The site considered here, on a DUF1488 domain-containing protein from Burkholderiaceae, posed a problem of polar recognition. Its loops and helical surface were rich in carboxylates and other hydrogen-bonding groups, which a binder can bury only by compensating them for lost water.

Target sequence: MDASFQISDAQSPTLGDYLSFTITDGAVTVPGRISGTALAVLSPDLDRETAFEANRERIRKAAFEMRRINPGLDMINLGSDNFSS

Starting antibody Fv: VH: EVQLVESGAEVKKPGASVKVSCKASGYTFTKYHMHWVRQAPGQRLEWMGWIDPKIDLIKYSQKFQDRVTITRDTSASTAYMELSSLRSEDTAIYYCARSELSRRRGSRSSSNPILDYWGQGTLVTVSS VL: QSALTQPASVSGSPGQSITISCTGTSSEIGGYYYISWFQQHPGKAPKLMLYDVSKRPSGVSSRFSGSKSGNTASLTISGLQAEDEADYYCSSTRGIYKIVFGGGTKLTVL

Predicted complex (target, then binder):
């Protein structure tokens, strides 16, 4: 069941305080973003891309939960609130 | 001075495994990523993966992910690369290379590897 | 398969300048991608000559310079010397997920 829900590697924008990624949910793909402040909460001593990789499973679970709760969203945006509880 | 010293040359048969070591000195081992890059005779350099030795975080190239295992021993300041199910086309020189990821914490800048220091290389020969 | 294209060989005379090109697609060299250049003498490990397109590490001669325009990066060696004879490789990276290398260029100093 969890195997059909995957997130891609992160992609950094030219400018902006976030990383983007792709969510694959079975045959459906949905764009995702995670804020730099969320990444700093997850791993305050790492660069953004290494923080994403170190916390990949936590990010995948947060994306899954957000999509479960809000199935109509066109994009999943993860902030620090998604990891504080 | 920064030095990366690799283990000696290896001769292996097809189907065997090889484990190459890379001992670092002259810097704080846990502050830098360590990459593995190989070069078959007359061929270009080929990236295999990296490890963050502080947190034991590893990323493999898609080509090698099923056969390569990268590890480290922080008390010995040593990284390891093990390649399994060896084939004749795995005959190559295997390099370790240190990578700086010069990033400010909380920075909006992208992180990019800079392979600033390399080991001397380990020749692995696979022959039947 | 995605690979960076370099000329197989270039040559120059001592004192001259030469340029080695490194060409990819926009998904390999364009906007967000950073280029490094490595020098490799026979039987030796690669040595970093340039990073982030044009930056020189400490101890690398200012005779080595780099640039990028569109999908082509360039390494220029001015005041060519005999010890510059080596293989030269470009690499391209964006973030931490992979490094792509060029096929290499053999520089001959005549």
């Amino acid at each position: 069941m969890d195997a059909s829900f995957q997130i891609s590697d992160a992609q950094s924008p030219t400018l902006g305080d976030y990383l983007s990624f792709t969510i694959t949910d079975g045959a459906v793909t949905v764009p995702g973003r995670i804020s730099g402040t969320a990444l700093a909460v997850l791993s305050p001593d790492l660069d953004r891309e290494t923080a994403f990789e170190a916390n990949r499973e936590r990010i995948r679970k947060a994306a899954f939960e957000m999509r479960r709760i809000n199935p109509g969203l066109d994009m999943i945006n993860l902030g620090s609130d998604n990891f504080s509880s | 001075e920064v030095q990366l010293v690799e283990s000696g040359a290896e001769v292996k048969k097809p189907g065997a495994s090889v484990k190459v070591s890379c001992k670092a000195s002259g810097y704080t081992f846990t502050k830098y990523h360590m990459h593995w890059v190989r070069q078959a005779p007359g061929q270009r350099l080929e990236w295999m993966g990296w490890i963050d030795p502080k947190i034991d975080l590893i990323k493999y190239s898609q080509k090698f992910q099923d056969r390569v295992t990268i590890t480290r021993d922080t008390s010995a300041s040593t990284a390891y690369m093990e390649l399994s199910s060896l084939r004749s086309e795995d005959t190559a020189i295997y390099y370790c290379a240190r990578s700086e990821l010069s990033r400010r914490r909380g920075s909006r800048s992208s992180s990019n590897p800079i392979l600033d220091y390399w080991g001397q290389g380990t020749l692995v020969t696979v022959s039947s | 398969q995605s690979a960076l294209t370099q000329p197989a060989s270039v040559s120059g005379s001592p004192g001259q300048s030469i340029t080695i090109s490194c060409t990819g697609t926009s998904s390999e060299i364009g906007g967000y991608y950073y280029i490094s250049w490595f020098q490799q003498h026979p039987g030796k490990a690669p040595k970093l000559m340039l990073y982030d397109v044009s930056k020189r590490p400490s101890g690398v001669s200012s005779r080595f310079s780099g640039s990028k325009s569109g999908n082509t990066a360039s390494l220029t060696i001015s005041g060519l010397q005999a010890e510059d004879e080596a293989d030269y490789y470009c690499s391209s990276t964006r973030g931490i997920y992979k490094i792509v290398f060029g096929g290499g260029t053999k520089l001959t100093v005549l």

Every structure and binding outcome described below was computed, and none was measured. Residues are numbered sequentially along each chain; H: and L: mark the heavy and light chains, and target residues carry no prefix.

Initially, CDR-H3 lay against Gly16, Asp45 and Asp47 to Glu49, CDR-H2 met Leu46, Glu53 and Ala54, and the light chain reached the loop around Gln11. Each step was compared with the parent sequence, the best design up to that point.

## Step 1: H:L57Q

In the H:L57Q variant, predicted recognition of the target was poorer than in the parent sequence. H:Leu57 of CDR-H2 had rested against the helical residues Glu53 and Ala54. The variant could not be placed reliably, but a polar amide plausibly suited this contact less than a hydrocarbon.

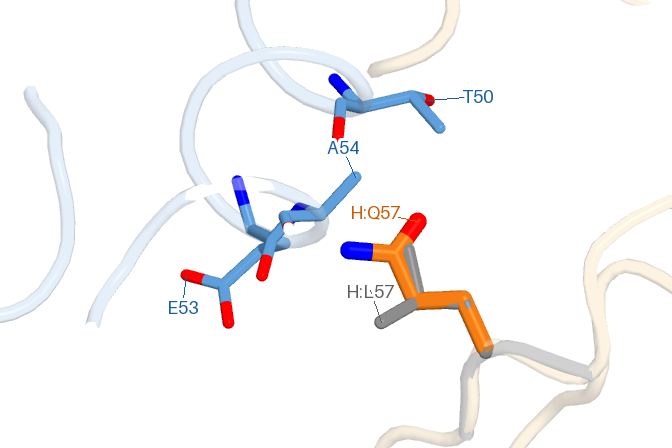
H:L57Q laid onto the earlier pose near Thr50, Glu53 and Ala54, with the old side chain gray, the new one orange and target residues blue. Each close-up shows one of several predicted models, with close polar atoms joined by dashes; the text follows the consensus of the predictions, so the two can differ.

## Step 2: H:I55W

With H:I55W introduced, the computed affinity fell. H:Ile55, also in CDR-H2, had made a nonpolar contact with Leu46. The indole may have been too bulky, although no dependable pose emerged to show this.

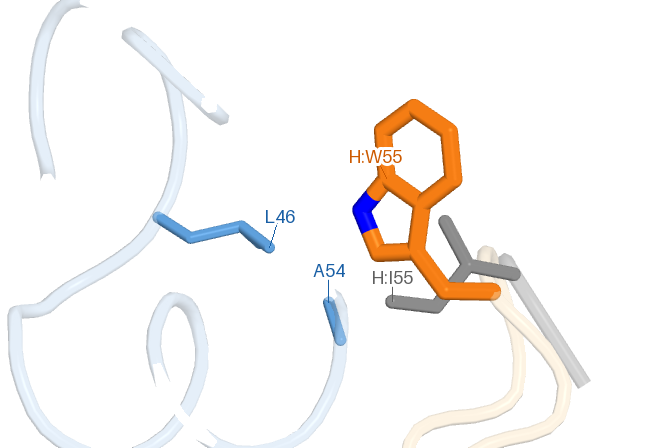
H:I55W beside Leu46 and Ala54.

## Step 3: H:S110P

Modelled binding after H:S110P was on par with that of the parent sequence. This CDR-H3 position exchanged a hydrogen bond to Glu49 for packing against Ser12. Gain and loss apparently balanced, and serine was retained.

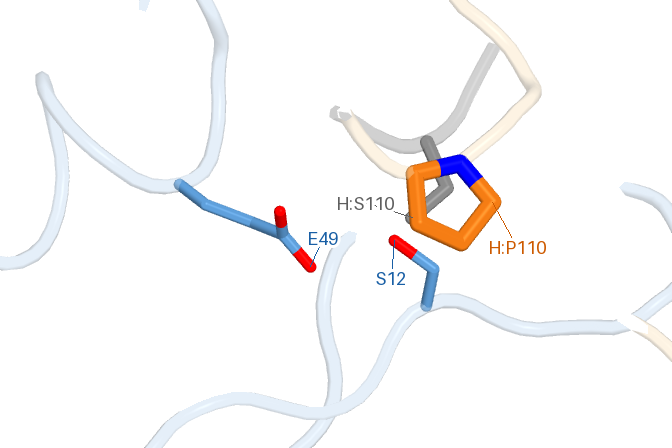
H:S110P with Ser12 and Glu49.

## Step 4: H:S111K

The H:S111K variant was predicted to bind worse. H:Ser111 had hydrogen-bonded to Asp47 and Glu49, engaging the latter through its backbone too. Lysine gave no trustworthy pose, suggesting that complementary charge could not replace a compact hydroxyl.

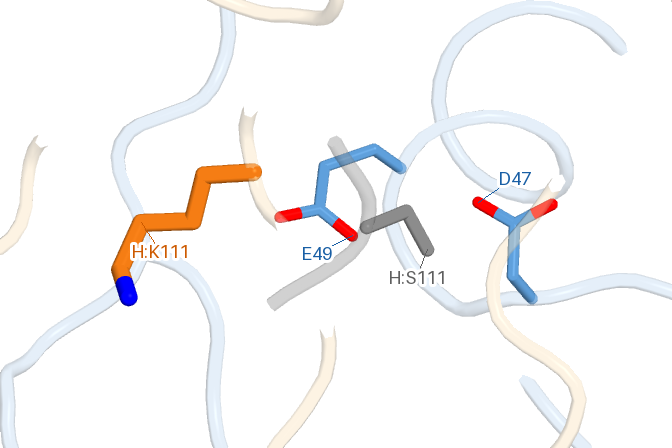
H:S111K laid onto the earlier pose, with Asp47 and Glu49.

## Step 5: L:Y97H

The predicted effect of L:Y97H on affinity was beneficial, and the swap was carried forward. In CDR-L3, L:Tyr97 had lain against Asp9, Ala10 and Glu53 and bonded to the Ala10 backbone. In a shifted pose, histidine instead hydrogen-bonded to Asp47 and contacted Glu49. L:Ile96 gained packing with Asp9, Phe52 and Glu53, while L:Arg94 lost its packing with Gln11. The benefit may have come from this rearrangement as a whole.

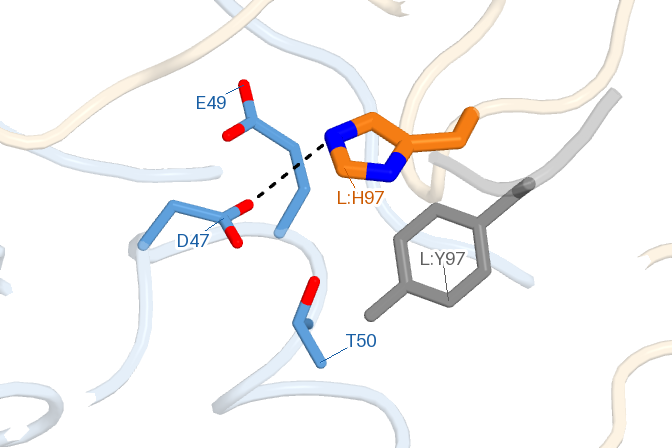
L:Y97H near Asp47, Glu49 and Thr50, with the old binder laid onto the new pose.

## Step 6: H:D116L

When H:D116L was examined, predicted binding was diminished. H:Asp116 of CDR-H3 had no persistent contact with the target, and the variant's placement was uncertain, so contacts did not explain the loss.

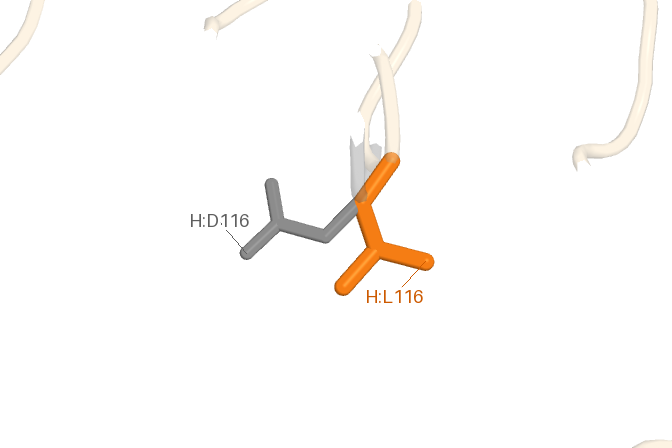
H:D116L, with no target residue close enough to be drawn.

## Step 7: H:D52L/L:Y32D

In the H:D52L/L:Y32D variant, computed recognition improved, and both swaps entered the parent sequence. H:Leu52, like the aspartate before it, only grazed Leu46 and Thr50. In CDR-L1, L:Tyr32 had by then lost steady contact, whereas L:Asp32 hydrogen-bonded to Thr14.

The pose moved again: L:Arg94 engaged Gln11 and the Ser12 backbone, L:Ile96 traded Asp9 and Phe52 for Thr50, and H:Lys59 lost a salt bridge with Glu53. Removing a carboxylate near the acidic helix and adding the Thr14 bond could each have helped, but neither swap was tested alone.

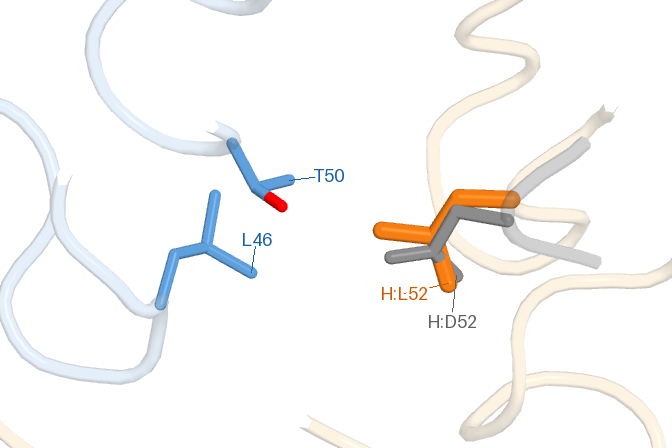
H:D52L beside Leu46 and Thr50.

## Step 8: H:I55K

With H:I55K introduced, the expected affinity fell. H:Ile55 had lightly brushed Leu46 and Ala54; lysine held no stable contact, and packing between L:Arg94 and Gln11 was lost. Together with the tryptophan result, this suggested a preference for a moderately sized aliphatic group.

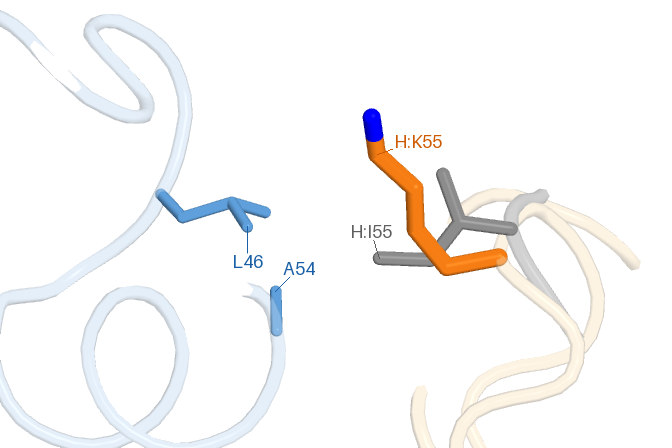
H:I55K with Leu46 and Ala54.

## Step 9: H:L57R

Predicted binding after H:L57R was far worse than that of the parent sequence. Leucine had still covered Glu53 and Ala54, and arginine yielded no reliable pose despite the nearby carboxylate. As with glutamine, the likely cost was nonpolar packing.

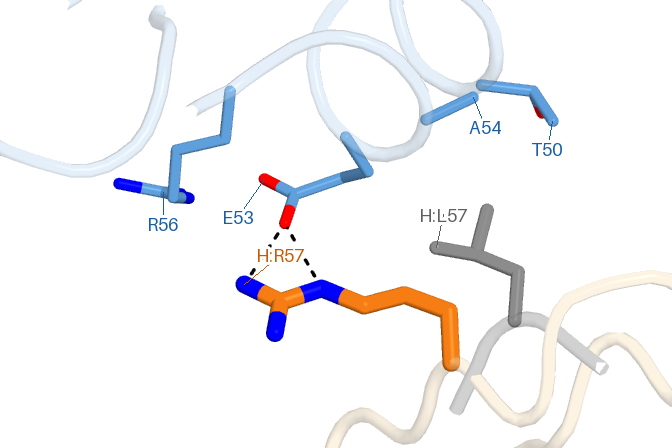
H:L57R near Thr50, Glu53, Ala54 and Arg56.

## Step 10: H:H33E

The H:H33E variant was modelled to bind far worse. H:His33 of CDR-H1 had both hydrogen-bonded to Thr50 and leaned against it, whereas glutamate scarcely reached it. The pose shifted, breaking light-chain contacts with Ala10, Gln11 and Thr50. Repulsion from the acidic surroundings probably compounded the lost bond.

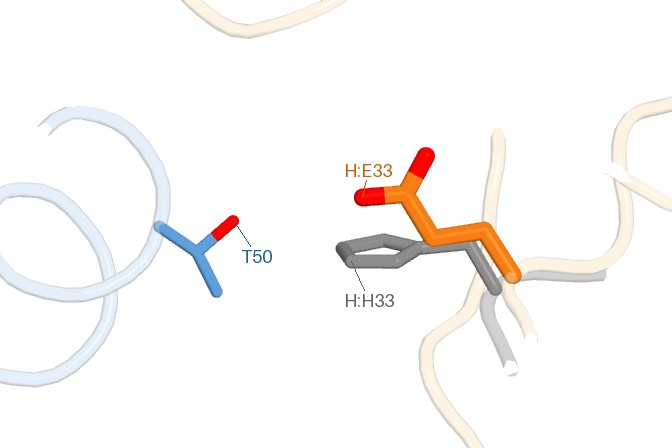
H:H33E beside Thr50.

## Step 11: H:R108P

The computed effect of H:R108P on affinity was highly beneficial, and the swap was kept. H:Arg108 had bonded to Arg48 through its backbone, while proline lay against Asp17. Elsewhere in CDR-H3, H:Arg104 gained hydrogen bonds to Ser12 and the Pro13 backbone, and H:Gly106 formed a main-chain bond with Gly16. Proline restricts backbone rotation and may have favored a loop shape that presented these groups.

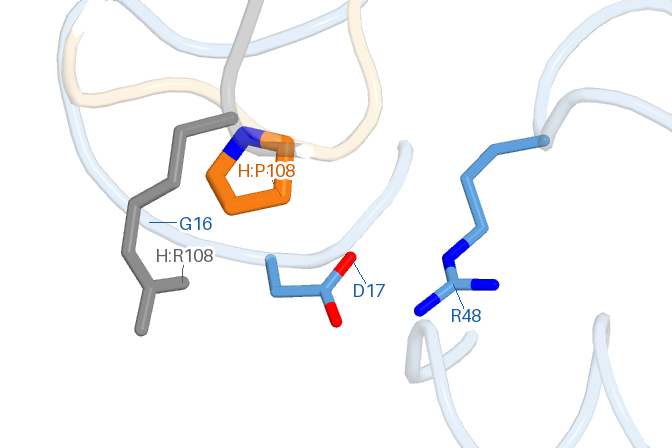
H:R108P with Gly16, Asp17 and Arg48.

## Step 12: H:R104H

When H:R104H was examined, predicted binding was greatly diminished. The arginine's bonds to Ser12 and Pro13 disappeared, and histidine found no lasting partner. The bonds from H:Gly106 to Gly16 and H:Ser107 to Pro13 also went, as did the packing of H:His33 against Thr50. Arginine's reach thus appeared to anchor the surrounding loop.

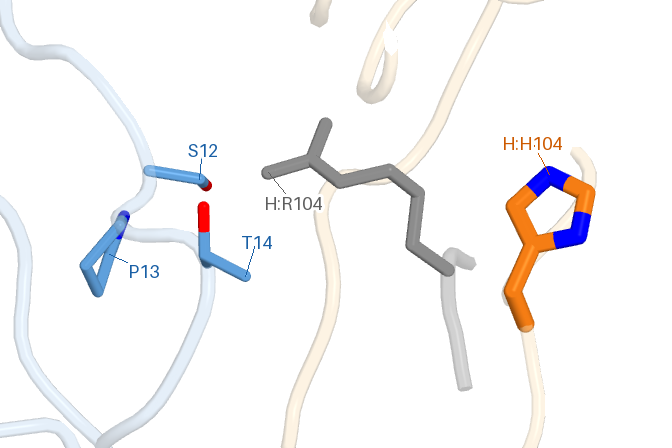
H:R104H near Ser12, Pro13 and Thr14.

## Step 13: H:S109K/L:G95R

In the H:S109K/L:G95R variant, modelled recognition was far poorer. H:Ser109 had nestled among Asp17, Tyr18, Leu19 and Arg48, bonding to the Tyr18 backbone; lysine made only a main-chain bond with Arg48. L:Gly95 had skimmed Glu49, and L:Arg95 merely skimmed Ala10.

In the altered pose, H:Trp50 and H:Lys59 gained contacts with Glu53, but CDR-H3 lost interactions with Pro13, Gly16 and Asp17. Lysine may have been too large for the serine's niche, although the two swaps could not be separated.

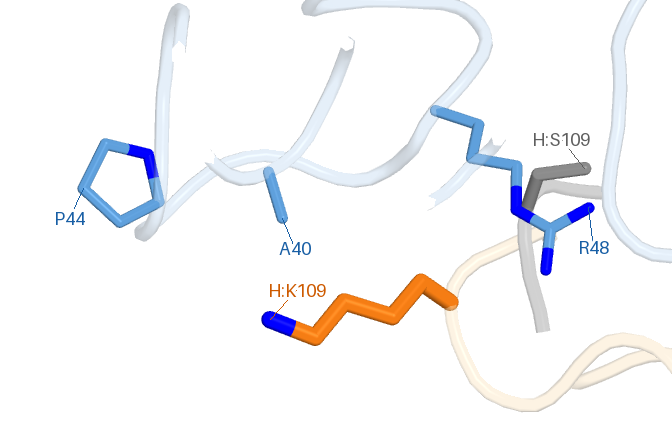
H:S109K near Ala40, Pro44 and Arg48, with the old binder laid onto the new pose.

## Step 14: L:H97Y

With the reversion L:H97Y introduced, predicted affinity held roughly steady, and histidine was retained. L:His97 by then contacted Asp9 and Glu53 and bonded to the Ala10 backbone. Tyrosine did the same, adding packing with Ala10 and a bond to Glu53, but the backbone bond from H:Ser111 to Glu49 and the bond from L:Arg94 to Gln11 were lost. Histidine's earlier advantage seemed to depend on its context.

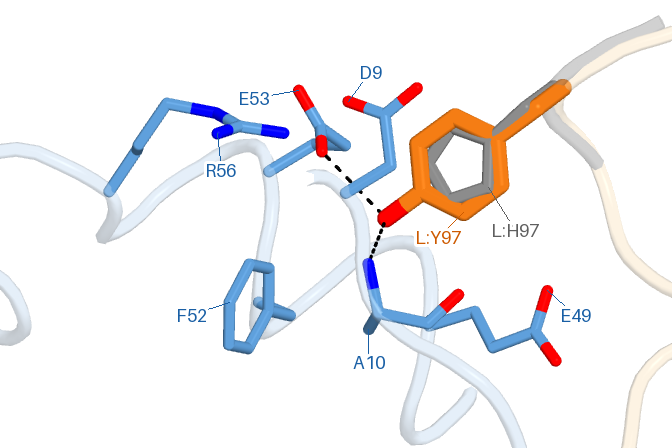
L:H97Y among Asp9, Ala10, Glu49, Phe52, Glu53 and Arg56.

## Step 15: H:S109N/H:S111D

Computed binding after H:S109N/H:S111D was far worse than that of the parent sequence. H:Asn109 kept the Asp17 contact but gave up Tyr18, Leu19 and Arg48 for bonds to Ser12 and Gly16. H:Ser111 had bonded to Asp47 and Glu49, whereas H:Asp111 pressed a like charge against Asp47. H:Arg104, H:Gly106 and H:Ser107 lost bonds to Ser12, Gly16 and Pro13, respectively. Repulsion and loop distortion were both plausible causes, and neither swap could be singled out.

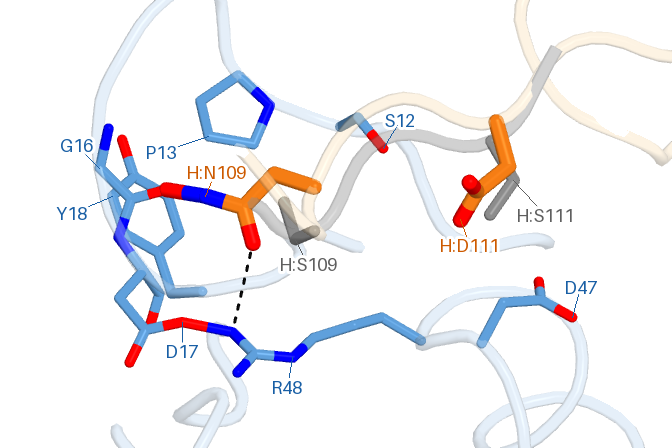
H:S109N/H:S111D with Ser12, Gly16, Asp17, Tyr18, Asp47 and Arg48.

## What the target favored

The best design carried H:D52L/H:R108P/L:Y32D/L:Y97H. Its interface was modelled with confidence, and it was predicted to bind far better than the starting antibody.

Final sequence: VH: EVQLVESGAEVKKPGASVKVSCKASGYTFTKYHMHWVRQAPGQRLEWMGWILPKIDLIKYSQKFQDRVTITRDTSASTAYMELSSLRSEDTAIYYCARSELSRRRGSPSSSNPILDYWGQGTLVTVSS VL: QSALTQPASVSGSPGQSITISCTGTSSEIGGDYYISWFQQHPGKAPKLMLYDVSKRPSGVSSRFSGSKSGNTASLTISGLQAEDEADYYCSSTRGIHKIVFGGGTKLTVL

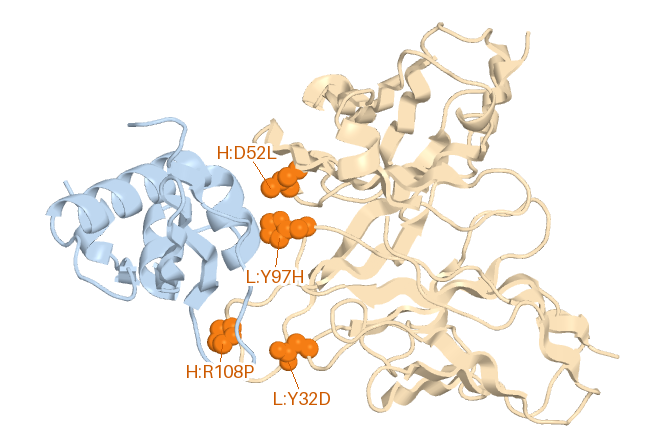
The whole final complex, with the target pale blue, the binder pale orange and side chains that differ from the start as orange spheres.

The predictions favored a CDR-H3 fitted to the stretch from Ser12 to Leu19, with a long hydrogen-bond donor at H:Arg104, a rigid ring at H:Pro108 and probably a small hydroxyl at H:Ser109. Another small hydroxyl, H:Ser111, suited Asp47 and Glu49. Around the helix, they favored H:His33 against Thr50 and aliphatic side chains at H:Ile55 and H:Leu57. H:Leu52 and L:Asp32 were supported only as a pair, and either histidine or tyrosine ultimately served at L:97. H:Lys59 supplied a salt bridge to Asp9, though it was never varied.

The predictions argued against adding carboxylates near Thr50 and probably near Asp47, and also against treating the acidic surface as a general invitation to positive charge: every variant that introduced lysine or arginine fared worse. Side-chain size and hydrogen-bond geometry appeared to matter more than net charge.